Client: A tryptophan in a loop stands out at this site on an Azospirillaceae acyl-homoserine-lactone synthase, the target for my nanobody.

The target: MSSLRVVNFSGPDSPELLAQAWRLRHRVFREGLGWDVASVDLLEFDGFDRKAWHCAALQGGRMVGYWRALPTTEPYLLERDFPMLLGDRPAPHAPDVWEISRFVICPDVANRRDVGKVLVQAIGAFGVARAANRLIAVVEPAFGRFVRLCGLPVTEETTPIHVGQGHKGDIHAVIIALDVPAYATSPSSRTTAGADPRAA

The starting binder: QVKLQQSGGGLVQPGGSLRLSCAASESISSIDAAGWYRQAPGNQRELVATINSVGGTDYADSVKGRFTISRDNAKNTVYLQMNNLEPGDTAVYYCNLVRYLGNGLNIHYWGQGTQVTVSS

Here is the predicted structure of the unmutated complex.
């Protein structure tokens, strides 16, 4: 019954939404680890959250999906945690380059695919609204393919690089990027123009 | 790739104490969670304690009040202080570091294990 609603927020302006985001991130993190220890009061957050912009998908007032954007003028995840993906290249540091991270969807939402698509489209809209030059992210290659299927024309800036082990074996990651000026002039960017409920 | 060096195990009498250490080859300030697991012969590996990036901790019921997990980011080391040890604590102990990539995908790094034996 309830439709999806996308909201963009900062932590100081919306502390209740940020708390919901931290609980959702914790739930996804815990379920991905398969831990059987009771931890209902734990939150997943880090030092990057203070300078981030946040985006959430709400369904009937409940947060069902989320991502964040980190300014590359502050420390960010790629350069701290995944520098092996850069090879010899310096990490970007510019006011018009943002890093997307912590993309999560509630595991038991009825329509995960629609939530994912709405959130991916909201990433593109964020880039346009901020007049960004580039958006970057560290992802598994399969997630990059999903992002493209949702209509966001990201490119891989690296080959897949081994970053460790997960439940099902080795994990590889890539840097994906959106050229925001090119996207902003494309037909796909025009399908979501206007109706952003973000309070300024 | 992160490599983990464990130390601090051994043989101890019931009621004794041990401190396990797990030193990382790279900075742990970026690690989303750290933990200790144990495995006794014939059993599955079980979670003992976890600590997140901001110092929040959680423990298995069997060790609450006796074990304490901590981290020292300056030394790139995670610790497990084990007090009032019981024969049931006998196991190989493994440290674990986790980086979160997103959407439930967790990257694990494991130590090679250290034996703890509680016997009179």
């Amino acid at each position: 019954m309830s439709s999806l609603r996308v909201v963009n927020f900062s932590g100081p302006d919306s502390p209740e939404l940020l708390a919901q985001a931290w609980r959702l991130r914790h739930r996804v993190f815990r379920e991905g680890l398969g831990w059987d220890v009771a931890s209902v009061d734990l939150l997943e957050f880090d030092g990057f959250d203070r300078k981030a912009w946040h985006c959430a998908a709400l369904q009937g007032g409940r947060m069902v999906g989320y991502w964040r954007a980190l300014p590359t003028t502050e420390p960010y995840l790629l350069e701290r945690d995944f520098p092996m993906l850069l090879g010899d290249r310096p990490a970007p540091h510019a006011p018009d380059v943002w890093e997307i991270s912590r993309f999560v969807i509630c595991p038991d939402v009825a329509n995960r695919r629609d939530v994912g698509k709405v959130l991916v489209q909201a990433i593109g809209a964020f880039g346009v609204a901020r007049a960004a030059n580039r958006l970057i992210a560290v992802v598994e290659p399969a997630f990059g393919r999903f992002v493209r299927l949702c209509g966001l024309p990201v490119t891989e800036e690296t080959t897949p690089i081994h970053v460790g082990q997960g439940h099902k074996g080795d994990i590889h990651a890539v840097i994906i990027a959106l050229d925001v000026p090119a996207y902003a002039t494309s037909p796909s960017s025009r399908t979501t123009a206007g109706a952003d409920p973000r309070a300024a | 790739q992160v490599k983990l060096q464990q130390s601090g195990g051994g043989l101890v009498q019931p009621g004794g104490s041990l401190r396990l250490s797990c030193a990382a080859s790279e900075s742990i300030s970026s690690i989303d969670a750290a933990g200790w697991y144990r495995q006794a012969p014939g059993n599955q590996r079980e979670l003992v304690a976890t600590i997140n990036s901001v110092g929040g901790t959680d423990y298995a019921d069997s060790v609450k009040g006796r074990f304490t997990i901590s981290r020292d980011n300056a030394k790139n080391t995670v610790y497990l202080q084990m007090n009032n040890l019981e024969p049931g604590d006998t196991a190989v102990y493994y440290c674990n570091l986790v980086r979160y990539l997103g959407n439930g995908l967790n990257i694990h790094y494991w130590g090679q294990g250290t034996q703890v034996t509680v016997s009179s």

Consultant: Every structure and verdict here is computed, with no affinity measured. Numbering runs sequentially along each chain, without an antibody scheme. Each mutant is compared with the template, the best design so far.

Client: In CDR1, Asp32 touches target Phe29 and forms a salt bridge with Arg102, near the like-charged Glu44. Is D32M predicted to bind more weakly or more strongly?

Consultant: Probably neither. Methionine finds no lasting contact, so losing an attraction and a repulsion together may even out.

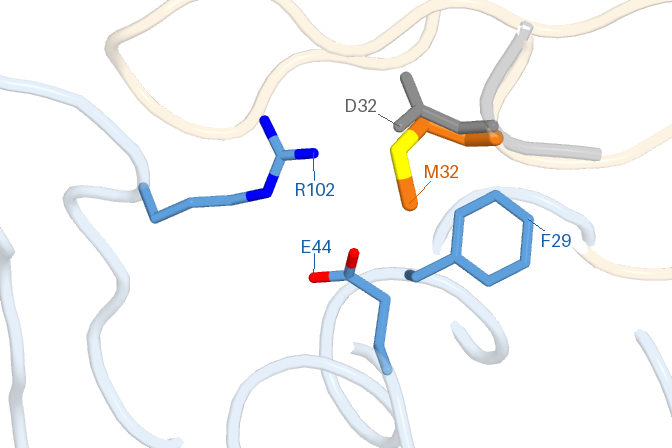
D32M beside target Phe29, Glu44 and Arg102, with the old side chain gray, the new orange and the target blue. Each close-up shows one of several predicted models, with close polar atoms joined by dashes; the text follows the consensus of the predictions, so the two can differ.

Client: In CDR3, Tyr100 rests against target Phe29, Arg102 and Val104. What's the likely effect of Y100N?

Consultant: Likely no real change. Asparagine loses Val104 but keeps the others, including a backbone hydrogen bond to Arg102, so the ring seems dispensable.

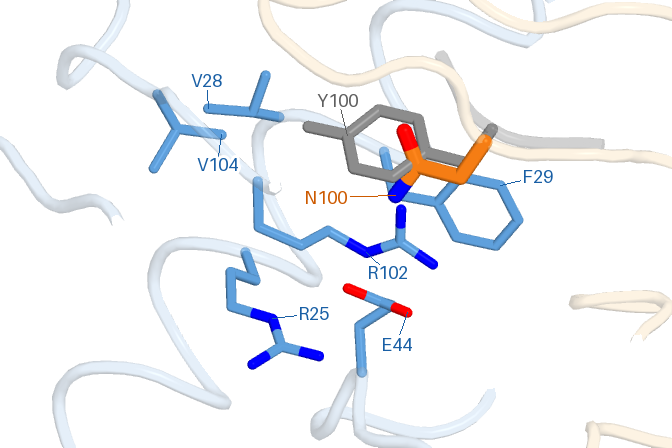
Y100N with target Phe29, Arg102 and Val104.

Client: Would A33V help or hurt? This CDR1 alanine touches target Phe29.

Consultant: Hurt, by prediction. Valine still meets Phe29, but binder Asn106 loses its hydrogen bond to target Gly32. The Y100N mutant loses that harmlessly, so crowding by the branched side chain may be the cause.

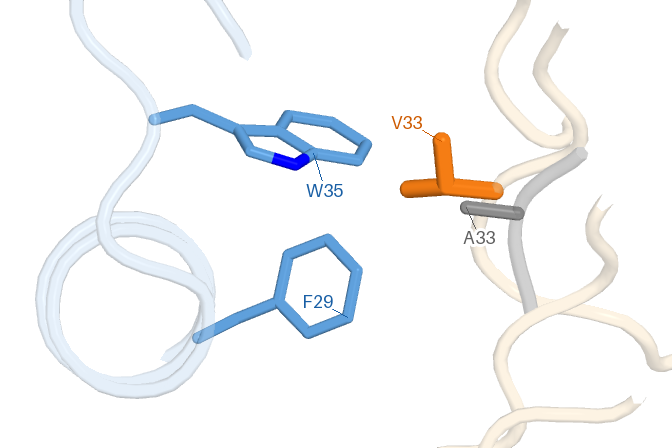
A33V with target Phe29 and Trp35.

Client: Val98 in CDR3 lies against target Phe29 and Leu33. What outcome is expected for V98I?

Consultant: Comparable binding is expected. Isoleucine keeps only Leu33, while binder Arg99 gains a salt bridge to target Asp81, possibly a fair trade.

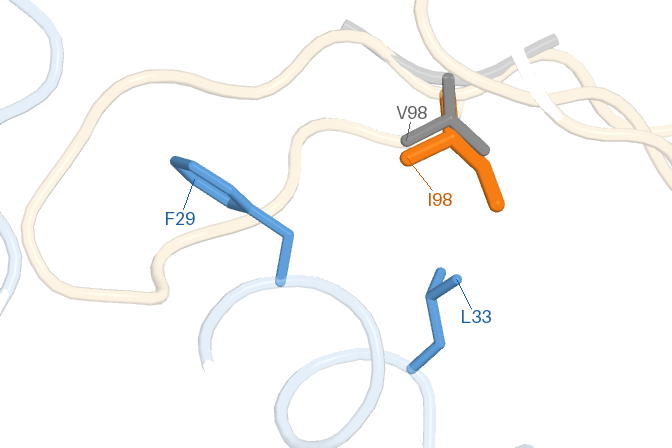
V98I with target Phe29 and Leu33.

Client: Ser53 in CDR2 hydrogen-bonds to the backbone of target Phe45. Is S53I expected to bind less well than the template?

Consultant: Yes, it's predicted to bind much more weakly. Isoleucine has no hydroxyl for that bond and lies against target Asp46, probably a poor neighbour for a greasy group.

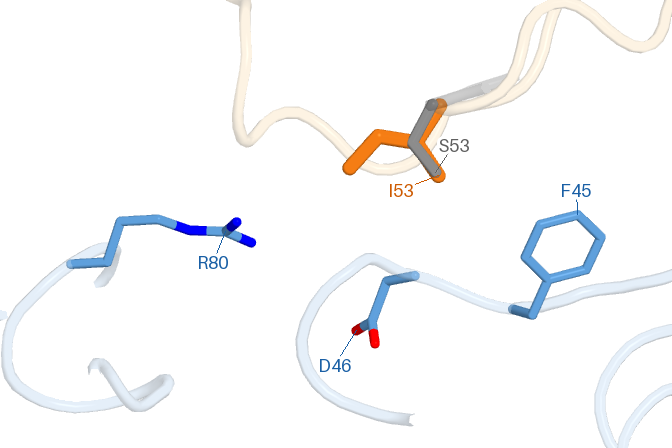
S53I with target Phe45 and Asp46.

Client: Asn106 in CDR3 hydrogen-bonds to the backbone of target Phe29 and Gly32, and touches Leu33. Describe how N106Y is predicted to bind.

Consultant: More weakly, in the model. Tyrosine keeps the packing but bonds to the backbone of target Val28 and Phe29. Its ring may fit less comfortably than the compact amide.

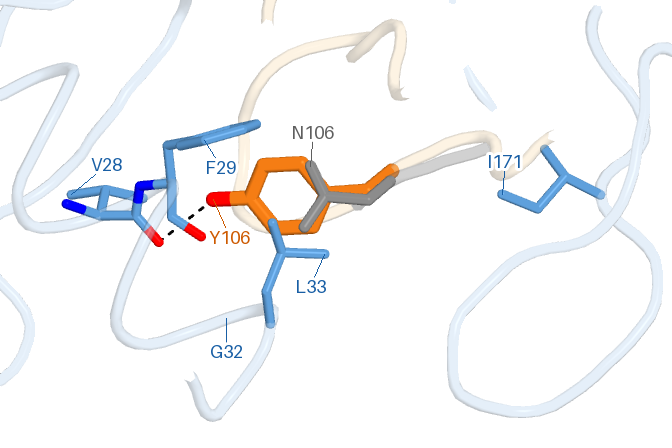
N106Y with target Val28, Phe29, Gly32 and Leu33.

Client: His108 in CDR3 pairs backbone to backbone with target Gln165. Is H108Q predicted to be weaker or stronger?

Consultant: Probably about equal. Glutamine adds contact with target Leu33 and retains the pairing, which needs no particular side chain.

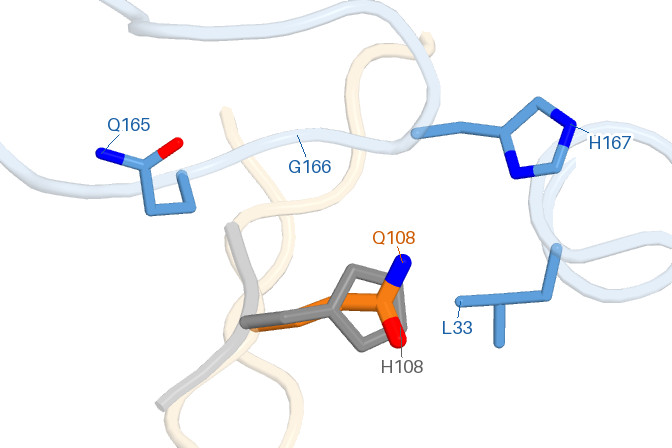
H108Q with target Leu33 and Gln165.

Client: Arg99 in CDR3 lies against target Asp81 and hydrogen-bonds to its backbone. What is R99S likely to do?

Consultant: A large loss in binding is predicted. Serine holds no contact, and binder Asn106 loses its bonds to target Phe29 and Gly32. Arginine's reach and charge probably anchor the loop beside the aspartate.

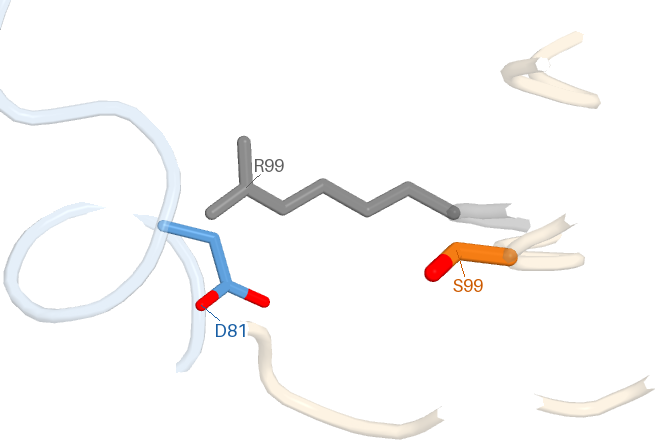
R99S with target Asp81.

Client: Leu105 in CDR3 presses on target Glu140 and Ile171. Does L105S help or hurt?

Consultant: It's predicted to help, and becomes the template. Serine hydrogen-bonds to Glu140, while binder Leu101 gains target Glu140 and Ala173. Removing greasy bulk beside a charge may let the loop settle.

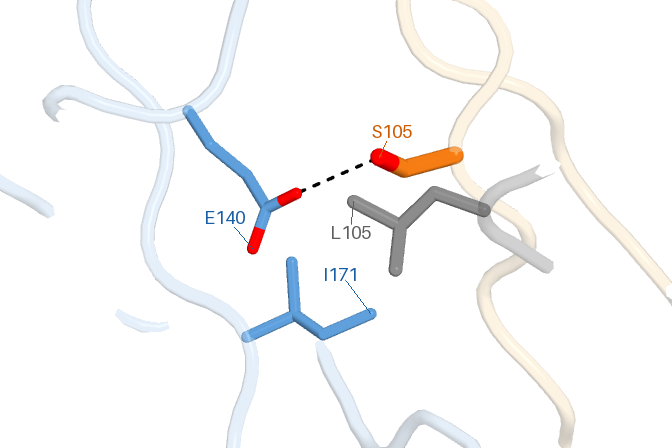
L105S with target Glu140 and Ile171.

Client: Tyr109 in CDR3 hydrogen-bonds to the backbone of target Val163. What do you expect from Y109R?

Consultant: Likely a match for the template. Arginine makes no persistent contact, suggesting that bond contributes little.

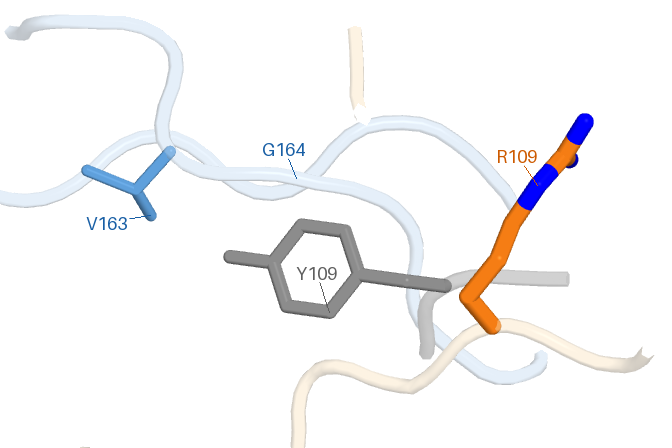
Y109R with target Val163 and Gly164.

Client: Gly102 in CDR3 makes backbone bonds with target Arg102, Phe103 and Val138. Would you expect G102Q to bind less well?

Consultant: No, comparable binding is predicted. Glutamine bonds to the same backbones and touches target Phe103, Val139 and Phe143. Binder Leu101 loses target Glu140 and Ala173, perhaps cancelling the gain.

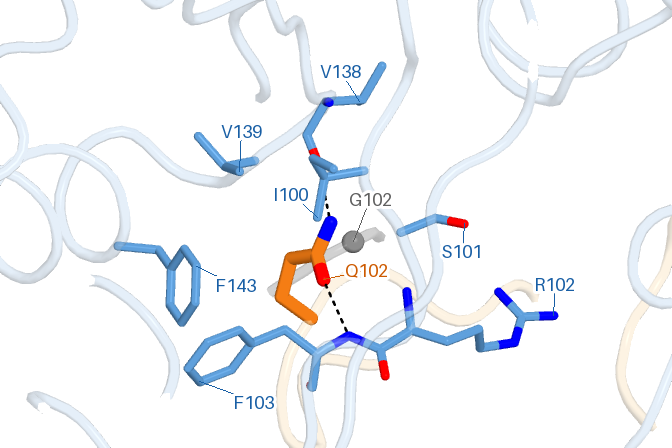
G102Q, with the old binder laid onto the new pose, among target Arg102, Phe103, Val138, Val139 and Phe143.

Client: The template's Ser105 hydrogen-bonds to target Glu140. How does S105G compare?

Consultant: It's modelled to bind just as well. Glycine only grazes Glu140, and binder Asn103 bonds to it instead. Shedding leucine therefore seems more important than gaining serine's hydroxyl.

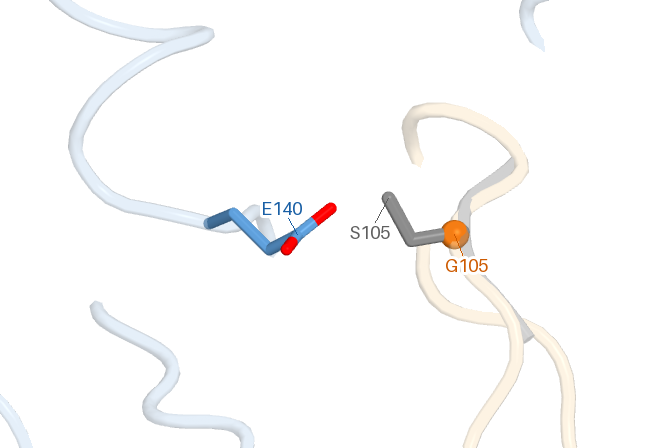
S105G with target Glu140.

Client: Ile107 in CDR3 sits among target Phe82, Val163, Gly164 and Ile171. Is I107L expected to be weaker or stronger?

Consultant: Stronger, by prediction, so it joins L105S in the template. Leucine keeps all but Gly164, and binder Ser29 and Ser30 gain hydrogen bonds around target Arg80 and Asp81. Its different branching may seat the binder better in this hydrophobic patch.

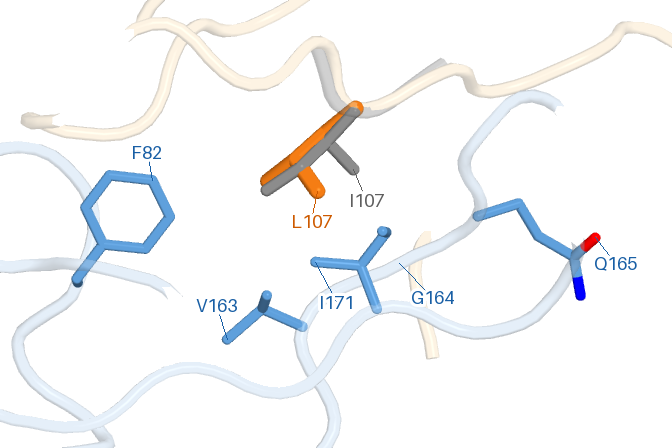
I107L with target Phe82, Val163, Gly164 and Ile171.

Client: Ala34 in CDR1 only brushes target Trp35. What's the likely effect of A34L?

Consultant: Likely a loss. Leucine finds no stable partner, and binder Ser29 loses its bonds to target Arg80 and Asp81. The bulk may displace CDR1.

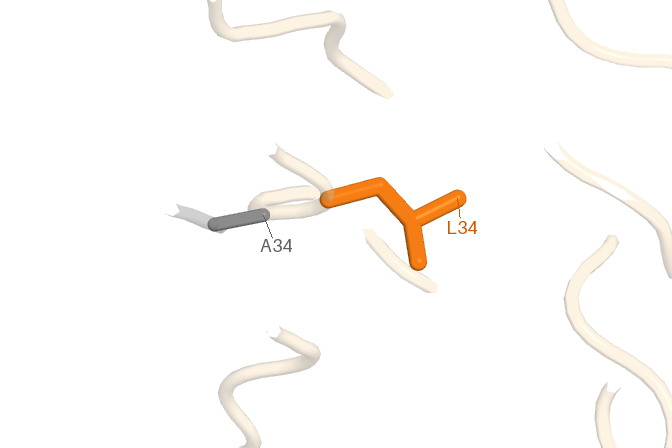
A34L, with no target residue close enough to draw.

Client: Gly104 in CDR3 skims target Phe29 and Phe103. Would G104L help or hurt?

Consultant: Hurt badly, the prediction says. Leucine engages neither ring, and binder Ser29 and Ser30 lose hydrogen bonds to target Arg80. The loop may need glycine's small size or backbone freedom.

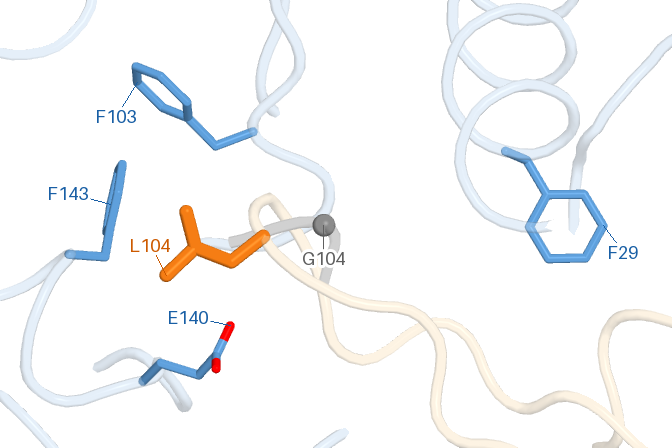
G104L with target Phe29, Phe103, Glu140 and Phe143.

Client: Val54 in CDR2 leans on target Phe45. What's expected of V54A?

Consultant: Improved binding is expected, so the template takes it too. Alanine still touches Phe45, and the contacts don't explain the gain. A smaller group may simply sit more easily against the ring.

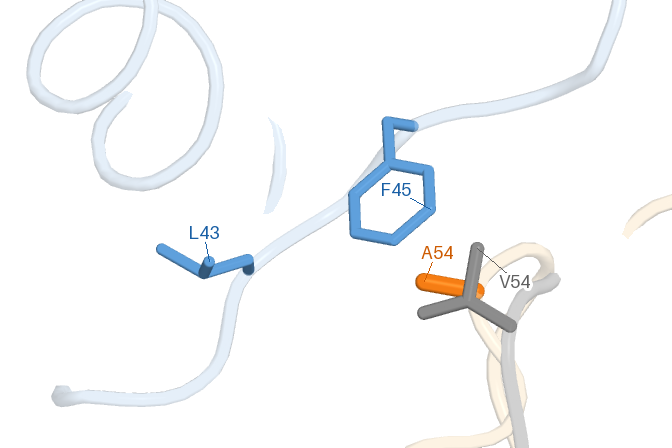
V54A with target Leu43 and Phe45.

Client: Leu101 in CDR3 now touches target Phe82 and Ala173. Would you expect L101V to bind less well?

Consultant: Yes, the predicted binding is far weaker. Valine contacts target Val138 and Val139 instead, and binder Ser29 loses its bonds to target Arg80 and Asp81. Leucine's length is probably needed to fill this hydrophobic space.

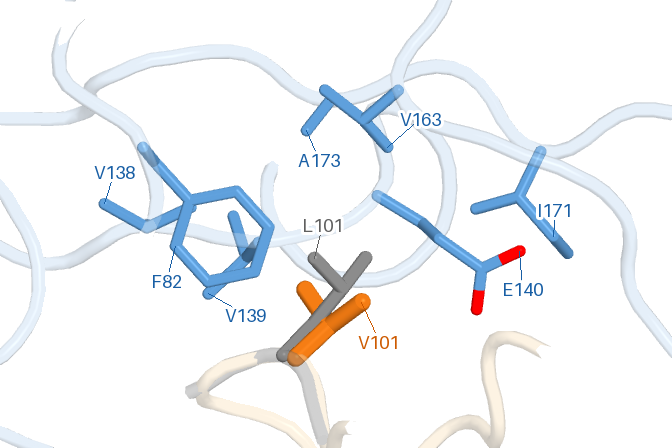
L101V with target Phe82, Val138, Val139 and Ala173.

Client: Ser30 in CDR1 hydrogen-bonds to target Arg80 and Asp81. Describe how S30N is predicted to bind.

Consultant: Much as the template does, in the model. Asparagine stays against Arg80 without either bond, so those bonds seem expendable.

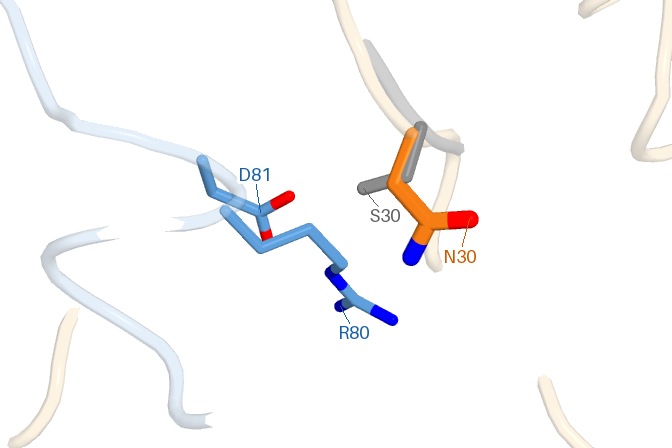
S30N with target Arg80 and Asp81.

Client: Which design is best overall?

Consultant: The one carrying L105S, I107L and V54A. It's predicted to bind far better than the start, with a confidently modelled interface.

Its sequence: QVKLQQSGGGLVQPGGSLRLSCAASESISSIDAAGWYRQAPGNQRELVATINSAGGTDYADSVKGRFTISRDNAKNTVYLQMNNLEPGDTAVYYCNLVRYLGNGSNLHYWGQGTQVTVSS

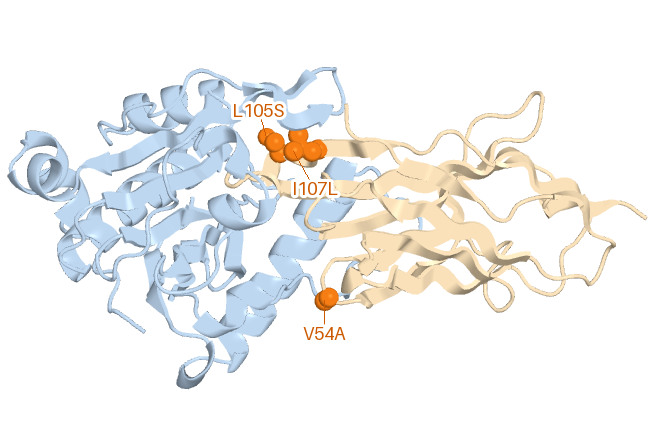
The final complex, target pale blue and binder pale orange, with side chains that differ from the start as orange spheres.

Client: What does this target want from a binder?

Consultant: The predictions favor an interface carried largely by CDR3. Binder Arg99 reaches target Asp81, while leucines at binder positions 101 and 107 fill the hydrophobic area around target Phe82. They also favor glycine at binder position 104, serine or glycine at 105, and asparagine over tyrosine at 106.

In CDR2, they favor a small hydrogen-bonding side chain at 53 and alanine at 54, both by target Phe45. Binder Leu47 and Thr50 cover target Trp35, though neither is tested. Binder positions 30, 32, 98, 100, 102, 108 and 109 each tolerate the change tried.

The things to avoid are shortening binder Arg99 or Leu101, and putting hydrophobic bulk at binder positions 33, 34, 53, 104 or 105.